Interviewer: What is the target, and where does the binder sit?

Designer: It is a putative carbohydrate-binding module from a Caldicellulosiruptor protein, annotated under glycosyl hydrolase family 98. A 63-residue minibinder pairs its strands with the target's around Tyr8 and Ile43, and lays a loop beside the target's Leu127. All structures and binding effects here are computed predictions, not experimental measurements.

Interviewer: The target sequence is MIREGSYYEFGFNSTDAVVNGKKFYKNIWWYDRAYKDRKFRLIYKLHGKYAKFQFKYGVLDSSGKGVRGAVRIYGDNELLGEYTCELYDDPKSATLNISGVNYLTVEFESLVDNGEKIYMSICDPLLIP

The starting binder is MKINLNDLFLFVIIGKKLLLIEKLKDPKGKIKLSDEEANKIAKKQKKKFPEEYKEIEEFLESQ

The predicted pose of the binder on its target:
């Protein structure tokens, strides 16, 4: 169970963000091995300037068999949305009320412990005043 | 006016460290960092951007 050569691997705006065959150029993605409690978090400072957050999400087709993950969105210290996705699910869309939110947190987590590759993404992420 | 999230100022949680990723209008490629590399970058960035780190650390501690 000891992981040699541990790395944090993530990226932005990549054509590699392919969810069940659909490509998204404007994206945030994360990669890890699918072990229990593997998480990745991004925090954006919004200054309370936006009313809505719209996005799509999914597990990327580059992932190994049987992977499943969670996407969680927090506004400041409040969970605003929690979503699950599996390899080969179609991309799903969400819209959240973020009025007054100063810090927006995006969290990815592996929900399986099978050691396969997991790639997850938030796609077309838009903030609407 | 709609804003793409990737155009904003952001922090990434890497292990127990905060890594400030300077916003790029259209960043490309992948970031791959060992824990050691992430620690070195976080130390340098905290010295370079002390107020930004103070602010986010206060937020995280209030949770």
């Amino acid at each position: 169970m000891i992981r040699e050569g541990s790395y944090y691997e993530f990226g932005f705006n990549s054509t590699d963000a392919v969810v069940n065959g659909k490509k998204f150029y404007k994206n945030i993605w994360w990669y890890d091995r699918a072990y229990k409690d593997r998480k990745f978090r991004l925090i954006y400072k919004l200054h309370g300037k936006y009313a809505k957050f719209q996005f799509k999400y999914g597990v990327l087709d580059s992932s190994g068999k049987g992977v499943r993950g969670a996407v969680r969105i927090y506004g400041d210290n409040e969970l605003l949305g929690e979503y699950t996705c599996e390899l080969y699910d179609d991309p799903k869309s969400a819209t959240l009320n973020i009025s007054g939110v100063n810090y927006l947190t995006v969290e990815f987590e592996s929900l399986v412990d099978n050691g396969e590759k997991i790639y997850m993404s938030i796609c077309d992420p838009l903030l609407i005043p | 006016m709609k804003i793409n999230l990737n155009d904003l100022f952001l922090f990434v949680i890497i292990g127990k460290k905060l890594l400030l990723i300077e916003k790029l209008k259209d960043p490309k490629g992948k970031i791959k960092l060992s824990d050691e590399e992430a620690n070195k970058i976080a130390k340098k960035q905290k010295k370079k951007f002390p107020e930004e780190y103070k602010e986010i650390e206060e937020f995280l501690e209030s949770q």

Mutated residues are always the binder's, and their contact partners the target's. What does K32E/E55D do?

Designer: Lys32 rests on Tyr7 and Glu9, while helical Glu55 forms a salt bridge with Lys45 and a hydrogen bond with Tyr103. The step is predicted to be harmless, and the start remains the current lead. Asp55 keeps both bonds; Glu32 puts like charges together at Glu9, apparently tolerably.

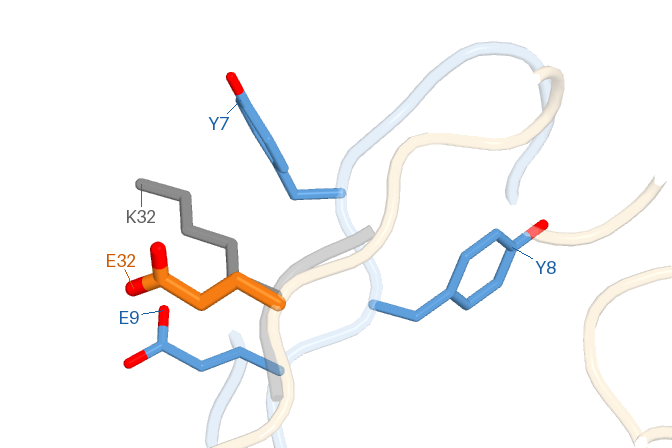
K32E beside target Tyr7, Tyr8 and Glu9, with the old side chain gray, the new orange and target residues blue. Here and below, any dashes link polar atoms that lie close in one sampled model; some don't hold up in repeat predictions, and the text doesn't count them.

Interviewer: And L33Y/E55L?

Designer: Leu33 pairs its backbone with Tyr8, and Glu55 holds Lys45 and Tyr103. The predicted effect is strongly negative. No reliable binding arrangement emerges, so contacts cannot explain it. Leucine cannot form the salt bridge, and tyrosine may be too bulky.

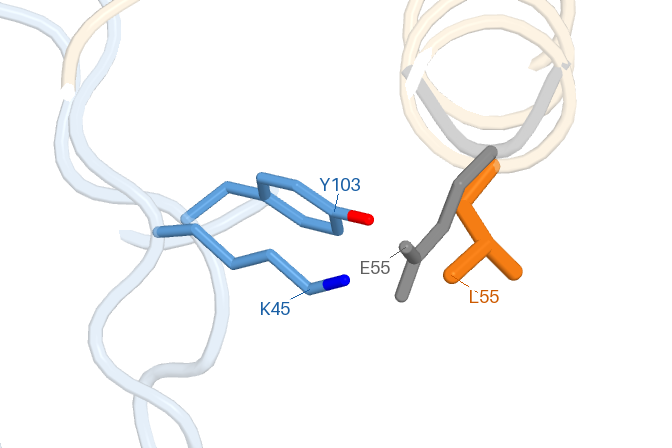
E55L beside target Lys45 and Tyr103.

Interviewer: What about D26L/K32I?

Designer: Loop residue Asp26 has no stable partner; Lys32 lies against Tyr7 and Glu9. Predicted affinity is about the same. Leu26 finds no partner either, and Ile32 keeps both, suggesting that position needs no positive charge.

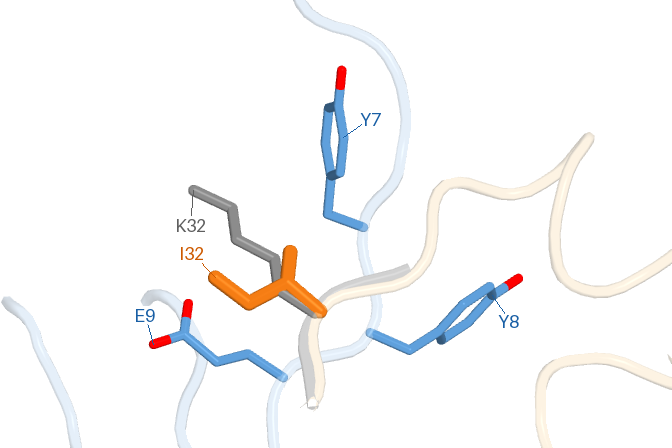
K32I beside target Tyr7, Tyr8 and Glu9.

Interviewer: How does L8F/F9L fare?

Designer: In the binder's opening loop, Leu8 contacts Leu127, and Phe9 grazes Ile43, Tyr44 and Lys45. The swap is predicted to be harmless. Phe8 adds Tyr44 and Leu46 without evident benefit, while Leu9 stays peripheral.

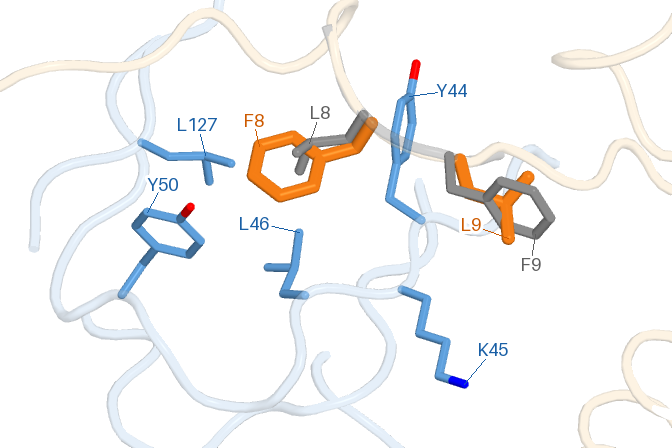
L8F/F9L beside target Tyr44, Lys45, Leu46 and Leu127.

Interviewer: And I3N/L5I, in that same loop?

Designer: Ile3 touches Tyr50 and pairs with Leu127's backbone. Leu5 nestles among Ile28, Tyr44, Phe53, Leu104, Pro125 and Leu127. The predicted effect is neutral. Asn3 keeps its contacts. Ile5 loses Ile28, Leu104 and a backbone bond to Pro125, but binder Phe9 gains one to Lys45, perhaps compensating.

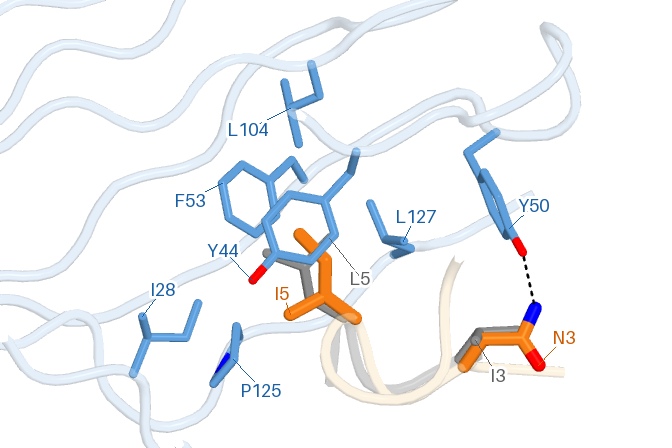
I3N/L5I beside target Tyr44, Tyr50, Phe53 and Leu127.

Interviewer: What happens with K2W/I3V/I56L?

Designer: Lys2 leans on Ile128, Ile3 on Tyr50, and helical Ile56 on Ile43 and Tyr103. Predicted affinity hardly moves. Trp2 adds Leu126, and the two conservative replacements retain their partners, probably preserving the fit.

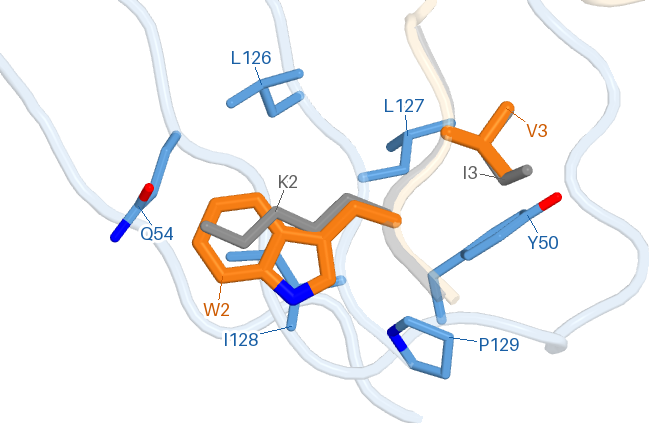
K2W/I3V beside target Tyr50, Leu126, Leu127 and Ile128.

Interviewer: And N6A/P27K?

Designer: Asn6 hydrogen-bonds to Asn13 and Asn27's backbone; Pro27 sits against Phe12. Together they are predicted to be harmless. Those contacts fade, but binder Asp7 picks up Asn13 and a salt bridge to Lys26, which may offset the loss.

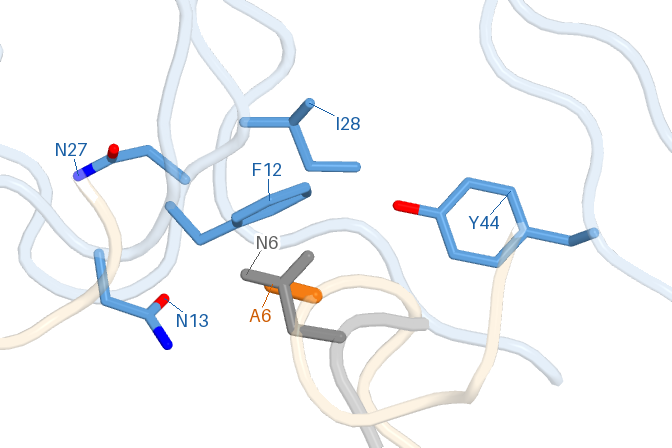
N6A beside target Phe12, Asn13 and Asn27.

Interviewer: What about E55Q alone?

Designer: Glu55 bonds with Lys45 and Tyr103. The predicted effect is neutral, so the start is still the current lead. Gln55 keeps only a hydrogen bond to Lys45, suggesting an uncharged polar group suffices.

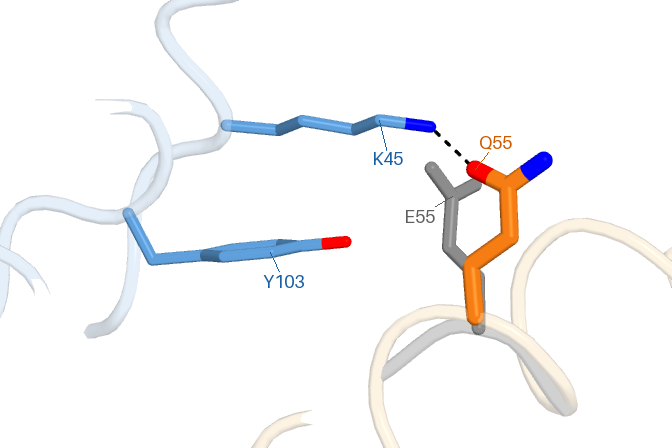
E55Q beside target Lys45 and Tyr103.

Interviewer: And N4Y?

Designer: Asn4, in the opening loop, only brushes Lys26, Pro125 and Leu126. Predicted affinity is higher, and this becomes the current lead. Tyr4 settles against all three plus Asp124. Its broad ring probably covers surface that the short asparagine leaves exposed.

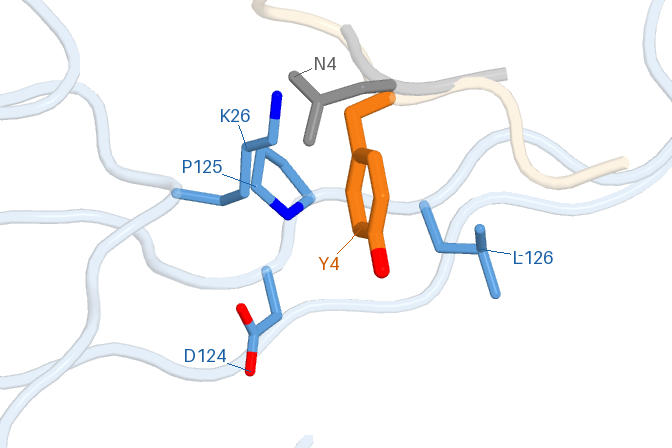
N4Y beside target Lys26, Asp124, Pro125 and Leu126.

Interviewer: What does I3V/I14T/P27S do?

Designer: Ile3 now contacts Tyr50 and Leu127, strand residue Ile14 skims Phe40, and Pro27 has no lasting partner. The step is predicted to be harmless and is not retained. Val3 keeps its contacts, Thr14 meets Tyr8 and Phe40, and Ser27 stays free, so these positions seem permissive.

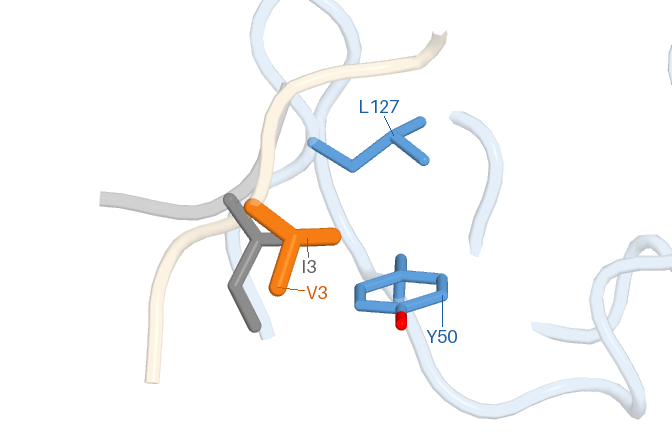
I3V beside target Tyr50 and Leu127.

Interviewer: And I31V/I56M?

Designer: Strand residue Ile31 meets Phe10 through both backbone and side chain, and Ile56 touches Tyr103. The predicted effect is positive, making this the current lead. Val31 preserves its contacts, while Met56 also reaches Ile43. Flexible methionine may fit better there, though neither mutation is tested alone.

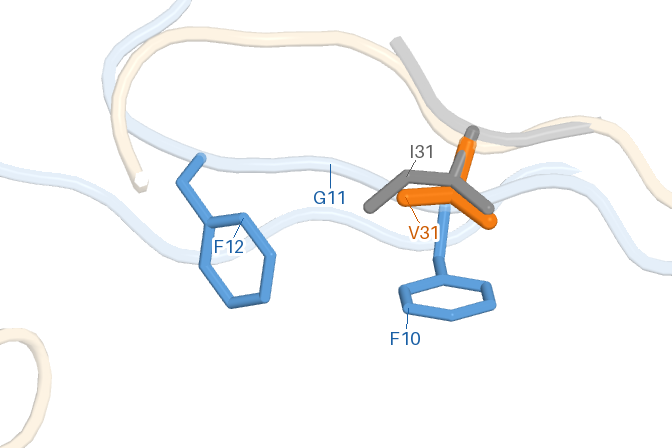
I31V beside target Phe10, Gly11 and Phe12.

Interviewer: How about Y4L/I14E/P27K?

Designer: Tyr4 covers Lys26 and Asp124 through Leu126, Ile14 touches Tyr8, and Pro27's backbone bonds to Asn13. Predicted affinity is much lower. Leu4 loses Asp124 and Leu126, Glu14 stays against Tyr8, and Lys27 disengages. Losing the ring is a plausible cause, but so is placing charge beside an aromatic residue.

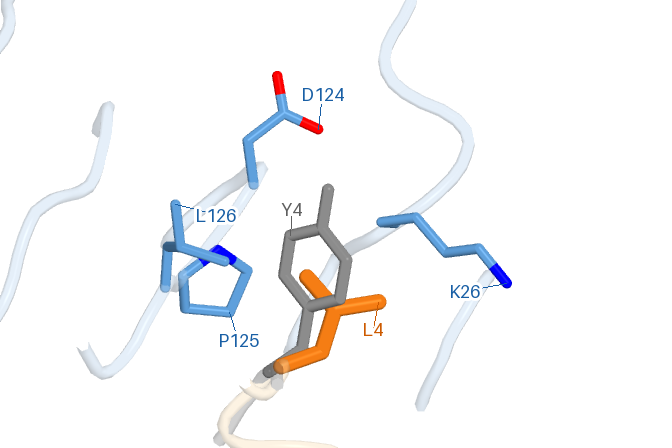
Y4L beside target Lys26, Asp124, Pro125 and Leu126.

Interviewer: And D7N/F11V/G15S?

Designer: Asp7 grazes Lys26, strand residue Phe11 pairs with Ile43's backbone, and Gly15's backbone bonds to Tyr8. This is predicted to be very harmful. Val11 keeps its pairing, but Asn7 has no steady partner and Ser15 loses the bond. That loop may need glycine's flexibility, though blame cannot be assigned.

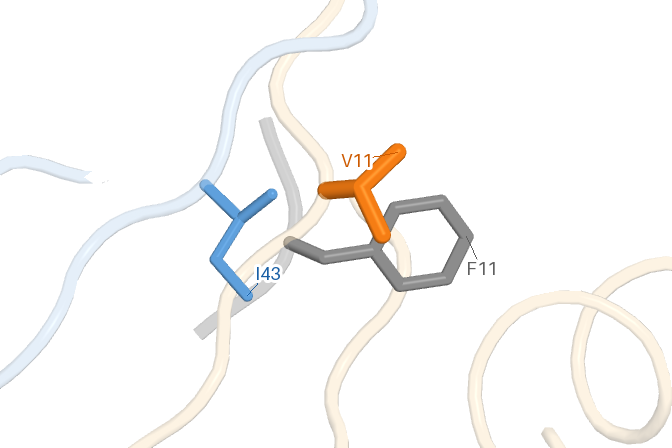
F11V beside target Ile43.

Interviewer: What about I21V?

Designer: Loop residue Ile21 lies against Phe10 and Phe12. Predicted affinity is lower. Val21 touches both, so the partners alone don't explain it; one less carbon may loosen the fit against those rings.

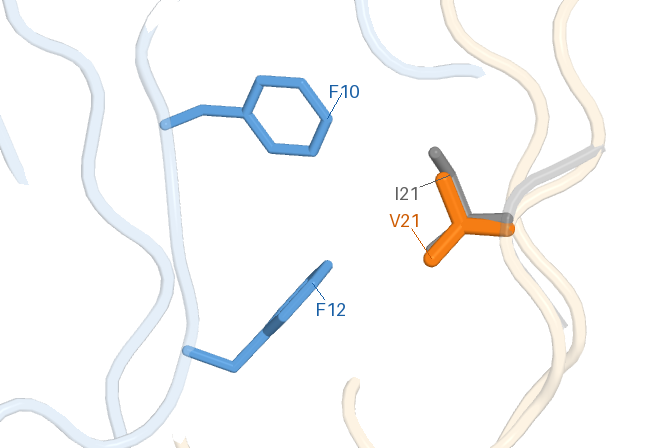
I21V beside target Phe10 and Phe12.

Interviewer: And L5V/I21Y/K28W?

Designer: Leu5 fills its hydrophobic pocket, Ile21 meets Phe10 and Phe12, and Lys28 skims Phe12 and Asn13. The predicted effect is strongly negative. Val5 loses Ile28 and Leu104, Tyr21 keeps both partners, and Trp28 has none. Since Ile5 loses those same contacts in a neutral step, crowding by tyrosine or tryptophan may contribute.

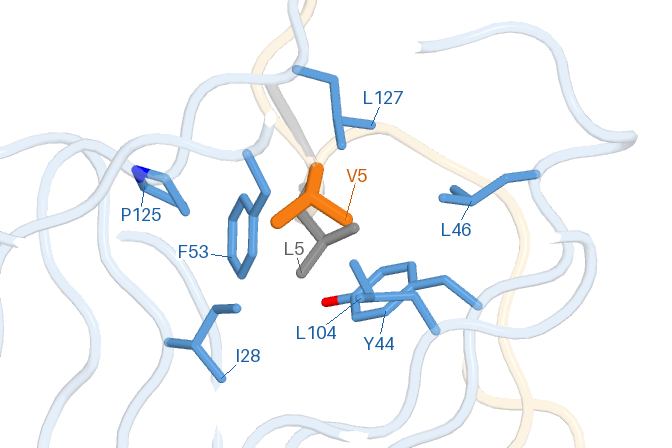
L5V beside target Ile28, Tyr44, Phe53 and Leu104.

Interviewer: What does L10A/L33I/D35E do?

Designer: Loop residue Leu10 touches Phe12, Leu42 and Tyr44. Leu33 pairs with Tyr8, which helical Asp35 also hydrogen-bonds. The step is predicted to be helpful and becomes the current lead. Ala10 keeps only Tyr44, Ile33 stays paired, Glu35 leaves Tyr8, and binder Leu60 gains Ile43. These mostly diminished contacts don't explain the gain; isoleucine's preference for strands might contribute.

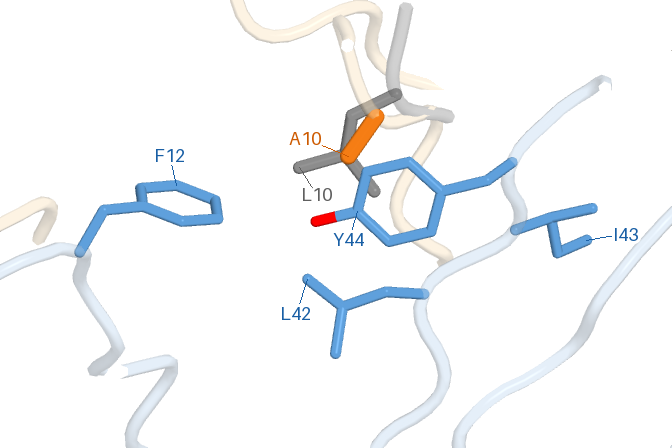
L10A beside target Phe12, Leu42 and Tyr44.

Interviewer: And L5F/A10E/F59M?

Designer: Leu5 occupies its pocket, Ala10 touches Tyr44, and helical Phe59 rests on Asp76, Asn77 and Tyr103. Predicted affinity falls sharply. Phe5 retains only Tyr44, and binder Asn6 and Asp7 lose their polar bonds. Glu10 hydrogen-bonds to Tyr44; Met59 trades Asn77 for Ile43. An oversized ring may be displacing the loop, although the other mutations could share responsibility.

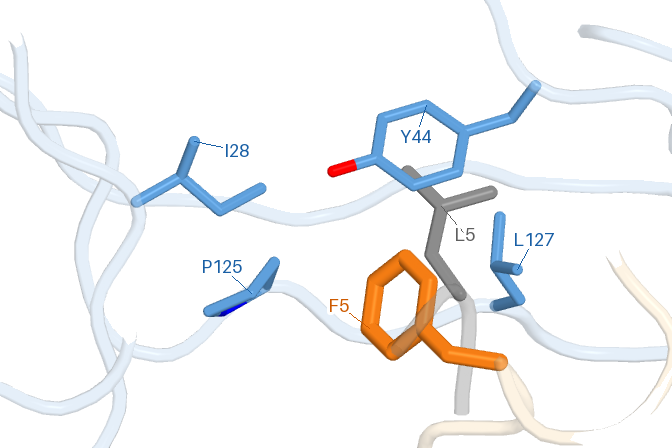
L5F beside target Ile28, Tyr44, Pro125 and Leu127, with the old binder overlaid on the new pose.

Interviewer: How about K32N/I33L/M56F?

Designer: Lys32 contacts Tyr7 and Glu9, Ile33 pairs with Tyr8, and Met56 touches Ile43 and Tyr103. The combination is predicted to be very harmful. Asn32 loses Glu9; the others keep their partners. Asparagine and leucine may weaken the strand, or phenylalanine may crowd its site.

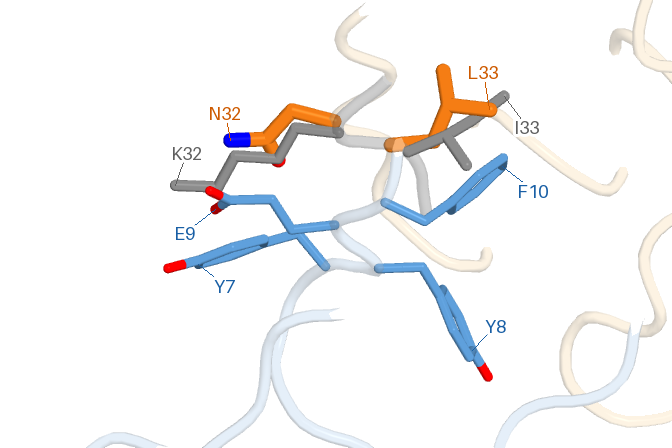
K32N/I33L beside target Tyr7, Tyr8, Glu9 and Phe10.

Interviewer: Which design comes out best?

Designer: The one carrying N4Y/L10A/I31V/L33I/D35E/I56M, with a confidently modelled interface and much higher predicted affinity than the start. Its sequence is MKIYLNDLFAFVIIGKKLLLIEKLKDPKGKVKISEEEANKIAKKQKKKFPEEYKEMEEFLESQ

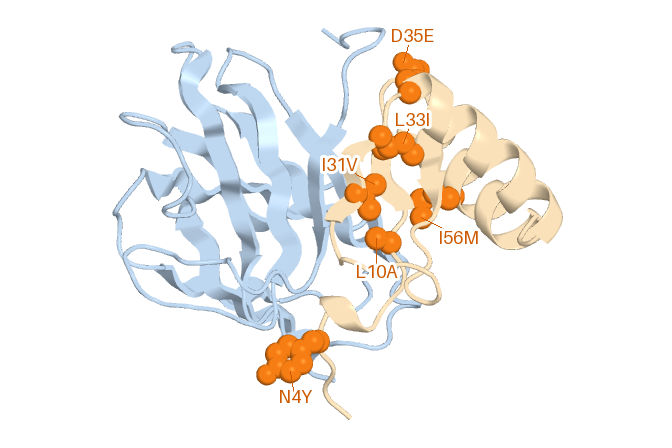
The final complex, with the target pale blue, the binder pale orange and changed side chains as orange spheres.

Interviewer: So what does this target want from a binder?

Designer: The predictions favor backbone pairing from binder positions 11 and 13 to target Ile43 and Arg41, and from 31 and 33 to target Phe10 and Tyr8. On the binder, they favor tyrosine at 4, a medium aliphatic side chain at 5, isoleucine at 21 and a polar partner for target Lys45 at 55. Ala10, Val31, Ile33, Glu35 and Met56 have support only in combination, while positions 3 and 27 look forgiving.

They disfavor trimming binder Ile21 to valine. Less certainly, since these mutations come in groups, they argue against shrinking Tyr4, replacing Gly15, or putting aromatic rings at binder positions 5, 21, 33 and 56.